The starting design is a 71-residue minibinder with three helices, modelled against a glyoxalase from Sphingobium. All structures and binding outcomes described here come from computation, not from experiment.

Target sequence: MTLLTFGQPDDGIIQMAYTVPDLDAAMQSFTADLHVGPWFVFRQLSGPNPLYRGARSHARNDIALGFAGHMQIELIQPLDDKPSVYQETIAVNGHGFHHFGVATRTFDRACAAHSAKGYDLAFTDAVEGVGRIAYFDTRGVLPGMLELIEASSELEALFGMIHAASVDWDGRCPVREIPSGDRI

Starting binder sequence: SKKEKERKKAKKLLKRIEDEINETIKKGGDKYKLPAAVLRLWLEITKYKNADPEVIERAKELLAEAEKLAK

Modelled complex:
Amino acid sequence: MTLLTFGQPDDGIIQMAYTVPDLDAAMQSFTADLHVGPWFVFRQLSGPNPLYRGARSHARNDIALGFAGHMQIELIQPLDDKPSVYQETIAVNGHGFHHFGVATRTFDRACAAHSAKGYDLAFTDAVEGVGRIAYFDTRGVLPGMLELIEASSELEALFGMIHAASVDWDGRCPVREIPSGDRI
Amino acid sequence: SKKEKERKKAKKLLKRIEDEINETIKKGGDKYKLPAAVLRLWLEITKYKNADPEVIERAKELLAEAEKLAK
């Protein structure tokens, strides 16, 4: 088994993701009760070409990433009611578990394999300069959707840094906001 | 040219990363916020496909260093 630089298997599950109504409250509860942290927070995250079931998405979300050991926990707060892969599951089941994340160095091959299995491609986007993402609607077989995450060297550096922050974490500064200003 | 503008922007961002780290060390800044501050700048650098390879590699090294300093 080949490991990524943050200690997770290539092509294996590395993330569990949840939609939440209040991101700050959810981070506080996961830290206090489940000892997950620190959290790296990306406010109003959107990539360059978000496509929800083939149509451009205008939905905005806040996202927090933290590690529980080697498992990444993603918390997602939708900021509006616009159609999205998150709002569609909230409409059916309310807030809660949304998807498994799998990081892969063979992104195009993995996408083709899931399409060949007949899973609908529910959402695609990218983290500019880092890598692509694709959500497949696996809910007929799994208790959630499946996100494929392109494991570029940049993704490994990003997730590796967040994971390393969780190792022997002393509990200080549990919420680490990524600055979102335009002044770069 | 556009390529040269990207090279200059990436070098300027690398300098800002170095300044963030050095300021935190010298002035006793909040070390726990350093990784997030550096990560933002690093994410901007990764968008410049025409950046010099040495700038990209150095920025990645500094991202890892920022995390180590926050330990």

The binder's second helix supplies most of the interface, running from the target's Asp170 and Arg172, past Ile178 and Pro179, to Glu128 and Gly129. The third helix lies along the target helix bearing Ala157 and Met161, while the first reaches Arg183 and Ile184. Each round modifies the incumbent, the best design so far.

Should the binder carry Ala36Glu+Arg40Tyr, its predicted affinity will fall sharply. In the second helix, Ala36 originally rests against the target's Arg176 and Ile178, and Arg40 against Ile178 and Pro179. The variant cannot be placed reliably on the target. Crowding is plausible, but this round cannot assign it to either change.

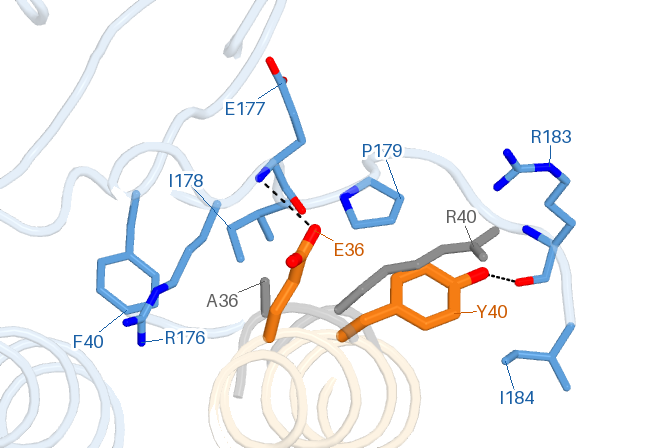
Ala36Glu+Arg40Tyr near the target's Arg176, Ile178 and Pro179, with old side chains in gray, new ones in orange and target residues in blue. The close-ups each come from a single predicted structure, whose polar contacts are dashed; the description keeps to bonds found in a majority of the models.

In the model, Glu20Ala appears neutral for binding. Neither side chain at this first-helix position makes lasting contact with the target, which probably explains the indifference. The binder's Glu44 loses touch with the target's Ile184 at no evident cost. The incumbent stands.

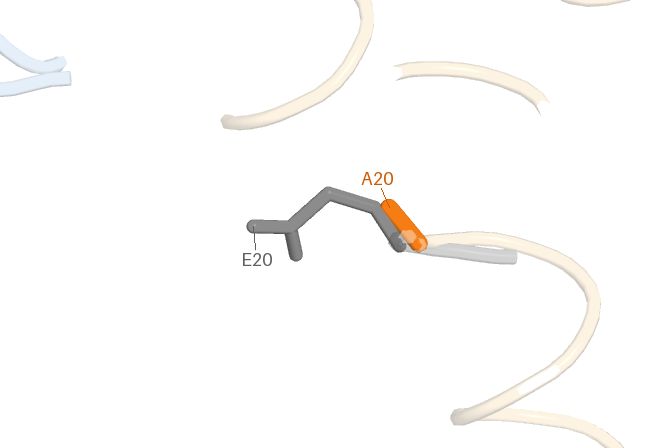
Glu20Ala, with no target residue near enough to draw.

The Ala36Arg variant is predicted to be far less able to bind. Once more, no dependable placement emerges, this time from a single change. The space beside the target's Arg176 and Ile178 may be too tight for arginine, which would also bring like charges together. Ala36 stays.

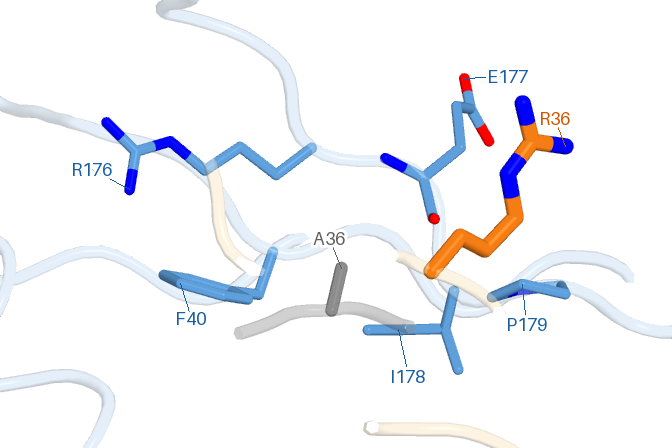
Ala36Arg overlaid on the earlier design's pose, near the target's Phe40, Arg176 and Ile178.

If Arg40Pro is applied, binding is expected to stay roughly flat. Proline keeps the contacts with the target's Ile178 and Pro179 and adds Ile184, but loses arginine's hydrogen bond to the Gly181 backbone, and some contacts elsewhere lapse. A compact side chain may suit this spot enough to offset proline's usual strain on a helix. The change is not adopted.

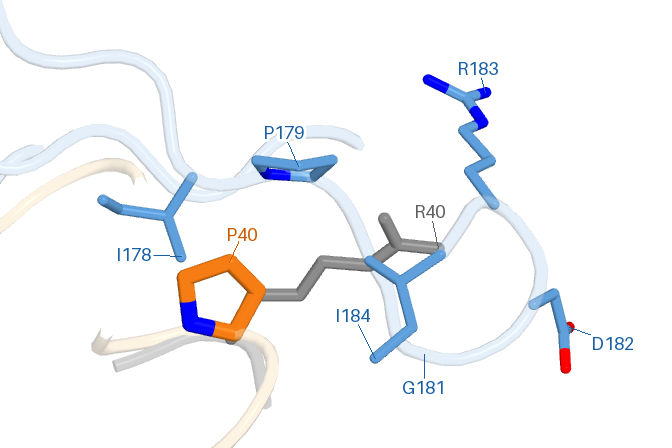
Arg40Pro beside the target's Ile178, Pro179, Gly181 and Ile184.

For Arg40Ala, computed binding is higher, and the variant becomes the incumbent. Alanine touches only the target's Pro179, giving up Ile178 and the Gly181 hydrogen bond, and the binder's Leu13, Pro35 and Ala36 also shed contacts. These losses do not explain a gain. Perhaps a small, helix-favoring residue settles against this loop more easily than a long, flexible one.

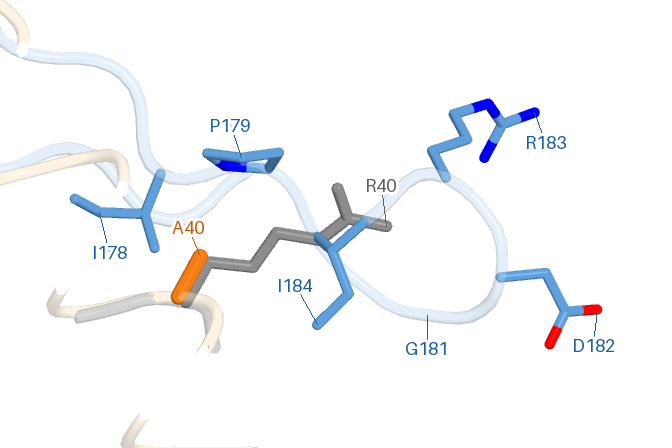
Arg40Ala beside the target's Ile178, Pro179, Gly181 and Ile184.

Next to the new incumbent, the Lys47Glu variant is predicted to bind much worse. Lys47, late in the second helix, lies against the target's Glu128. Glutamate keeps that contact but puts one negative charge beside another, so repulsion is the likely cause. Lysine is retained.

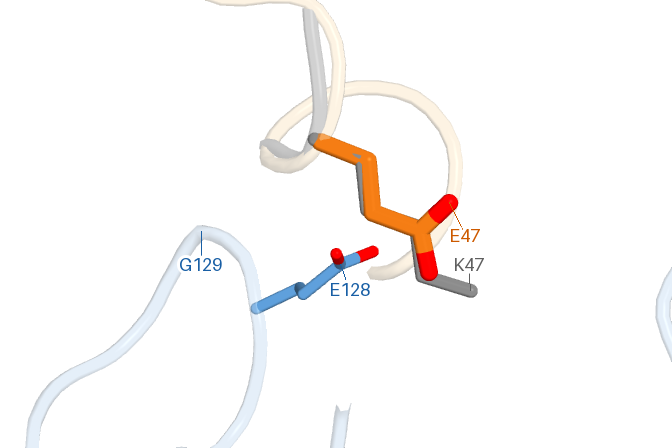
Lys47Glu facing the target's Glu128 and Gly129.

With Glu44Lys, modelled affinity holds about steady. Glu44, in the second helix, touches the target's Ile184, whereas lysine finds no regular partner. The binder's Arg16 also loses a hydrogen bond to the Ile184 backbone, while Ala36 regains Arg176. Neither lost contact seems essential, and the incumbent is unchanged.

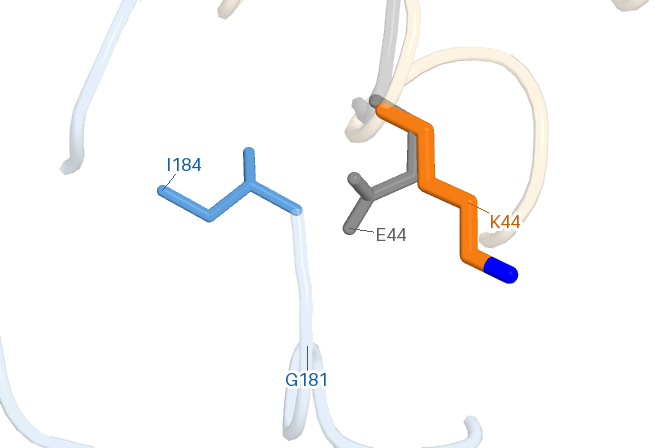
Glu44Lys near the target's Gly181 and Ile184.

Leu63Met appears to make little difference to predicted binding. In the third helix, leucine meets the target's Met161, and methionine reaches Ala157 as well. The binder's Pro35 and Ala36 gain contacts while Leu39 loses one. Either hydrophobic side chain seems adequate for this nonpolar patch, and leucine stays.

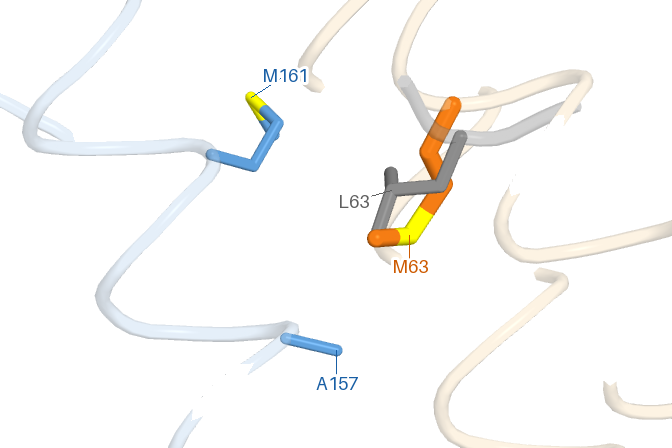
Leu63Met against the target's Ala157 and Met161.

The Lys71Leu variant is expected to be much less able to bind, and is discarded. The binder's terminal lysine hydrogen-bonds to the backbone of the target's Ala164 and Val167. Leucine's side chain cannot do so, and it makes no lasting contact, which probably leaves this end unanchored. Arg16 loses its bond to Ile184 too, but that loss was tolerated with Glu44Lys.

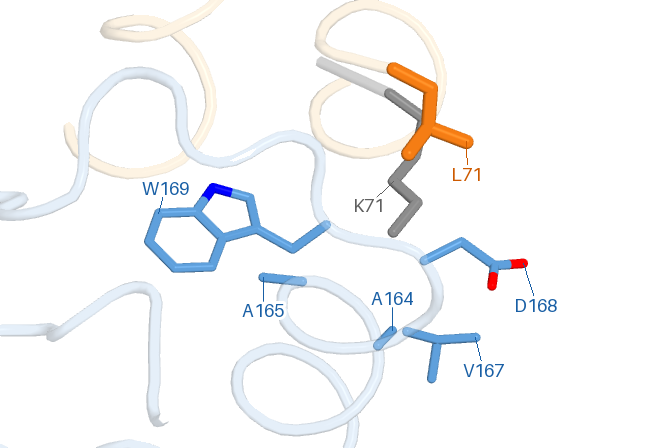
Lys71Leu near the target's Ala164, Ala165 and Val167.

If Glu44Met is introduced, predicted binding drops steeply. Like lysine, methionine gives up the target's Ile184, so that loss alone is an unlikely explanation. Here the binder also shifts: its Leu13 and Arg16 meet the target's Ser180 and Pro179, while Leu39 and Leu63 leave Met161 and Lys60 leaves Ala157. A charged residue at position 44 may help preserve the original placement. Glu44 remains.

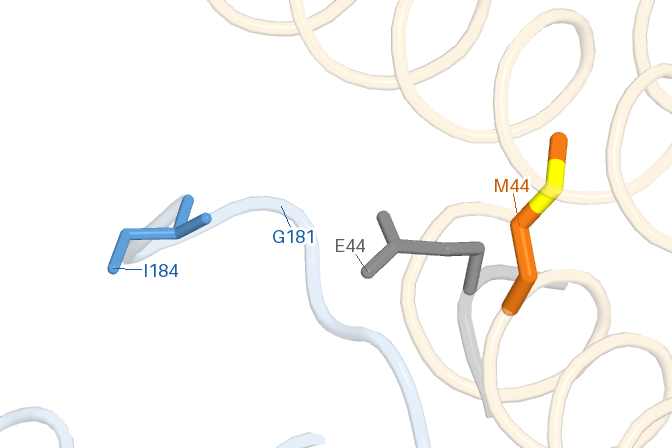
Glu44Met near the target's Gly181 and Ile184.

For Ala36Leu, computed binding is far lower. In the incumbent, alanine only grazes the target's Phe40 and the stretch from Arg176 to Pro179, yet leucine leaves the binder without a credible placement. Since an uncharged replacement fares as poorly as arginine, size is the likeliest common problem. Alanine is kept.

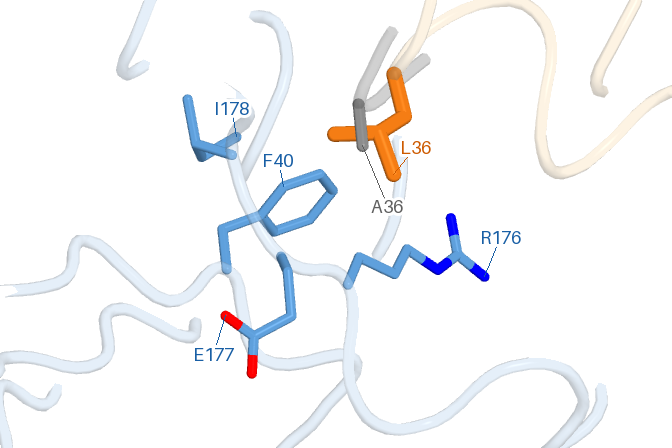
Ala36Leu among the target's Phe40, Arg176, Glu177 and Ile178.

Compared with the incumbent, the Thr46Val variant is predicted to bind better, and it is carried forward. Both residues sit in the second helix against the target's Gly129 and Glu154, but only threonine hydrogen-bonds to the Gly129 backbone. Valine has nearly the same shape, with a methyl replacing the hydroxyl. Burying that hydroxyl may cost more than its bond repays.

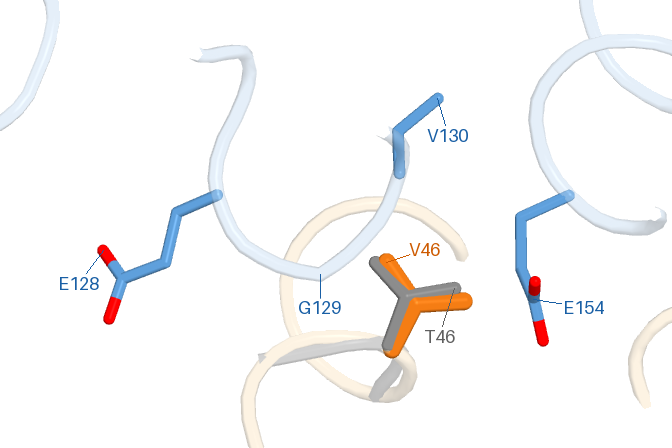
Thr46Val beside the target's Gly129, Val130 and Glu154.

Should the binder carry Leu39Ala+Trp42Phe, its predicted affinity will rise, and this variant takes over as incumbent. Leu39 contacts the target's Phe40, Leu158, Met161 and Ile178, whereas alanine merely brushes the last three. Trp42 contacts Val130, Glu154, Ala157 and Leu158, whereas phenylalanine keeps only Glu154. Meanwhile, the binder's Tyr32 gains the target's Arg176, Pro35 gains Met161 and Ala36 gains Phe40. A slimmer second helix may seat more comfortably, though neither change can be credited alone.

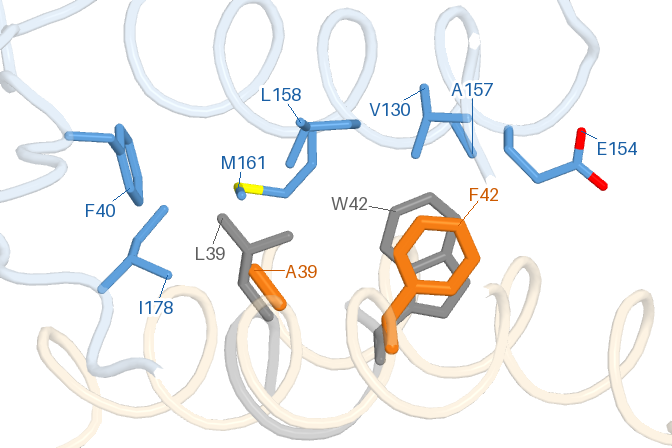
Leu39Ala+Trp42Phe facing the target's Glu154, Leu158, Met161 and Ile178.

In the model, Tyr32Glu appears to compromise binding severely. Tyr32, early in the second helix, hydrogen-bonds to the target's Asp170 and lies against Arg172, Cys173 and Arg176. Glutamate forms a salt bridge with Arg172 and keeps Cys173, but the binder shifts, and its Pro35, Ala36 and Phe42 part from the target's Met161, Phe40 and Glu154, respectively. The new contacts apparently cannot replace the ring's broad surface and hydrogen bond, so tyrosine stays.

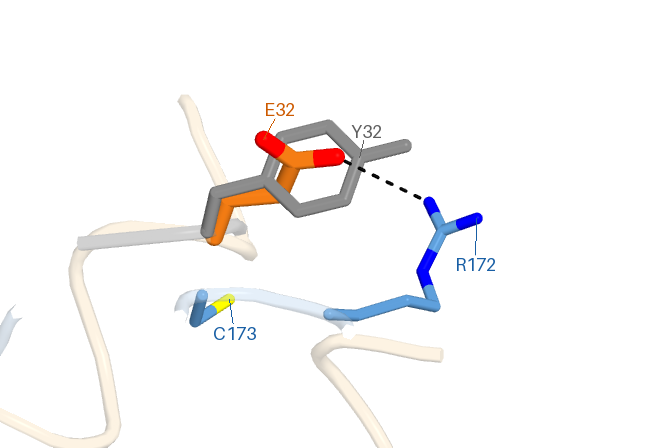
Tyr32Glu near the target's Arg172 and Cys173, with the old binder overlaid on the new pose.

The Ala40Leu variant is predicted to be far less able to bind, and is set aside. Alanine now touches the target's Pro179 and Ile184, while leucine keeps only Ile184. In the third helix, the binder's Glu67 loses its hydrogen bond to the target's Ala165 backbone. Arginine was accommodated here earlier, so length alone is not the explanation, but leucine's branched bulk may fit poorly.

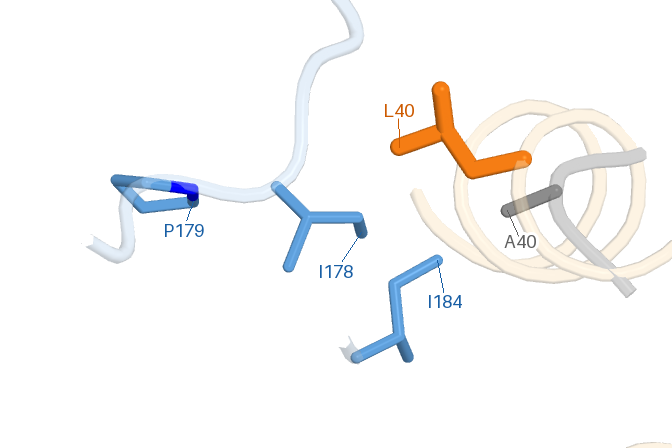
Ala40Leu beside the target's Ile178, Pro179 and Ile184.

The best design overall carries Leu39Ala+Arg40Ala+Trp42Phe+Thr46Val. It is predicted to bind far better than the starting design, with a confidently modelled interface.

Final binder sequence: SKKEKERKKAKKLLKRIEDEINETIKKGGDKYKLPAAVAALFLEIVKYKNADPEVIERAKELLAEAEKLAK

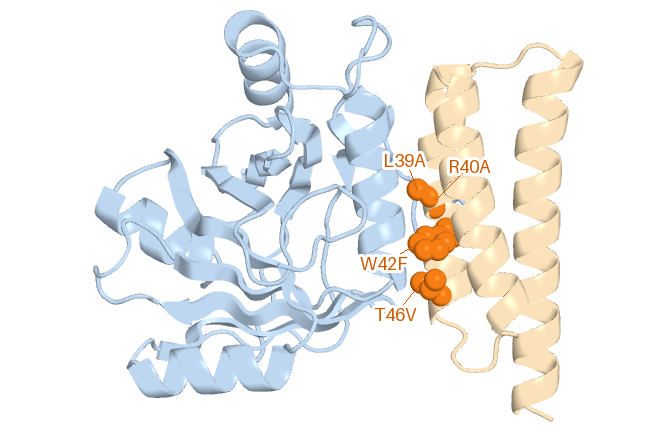
The final complex, with the target in pale blue, the binder in pale orange and side chains that differ from the start as orange spheres.

For this target, the predictions favor a compact, largely nonpolar face on the binder's second helix: alanine at 36 and 40, valine at 46, and the pairing of Ala39 with Phe42. Around that face, they favor tyrosine at 32 for the target's Asp170 and Arg172, lysine at 47 beside Glu128, and lysine at 71 for the backbone of Ala164 and Val167. The third helix also offers leucine or methionine at 63 to the target's Met161, while Lys60 forms a salt bridge with Glu154 and Glu67 bonds to the Ala165 backbone, though these last two positions are never varied. Position 44 accepts either charge. The predictions argue against bulk at 36, leucine at 40 or 71, methionine at 44, and glutamate at 32 or 47.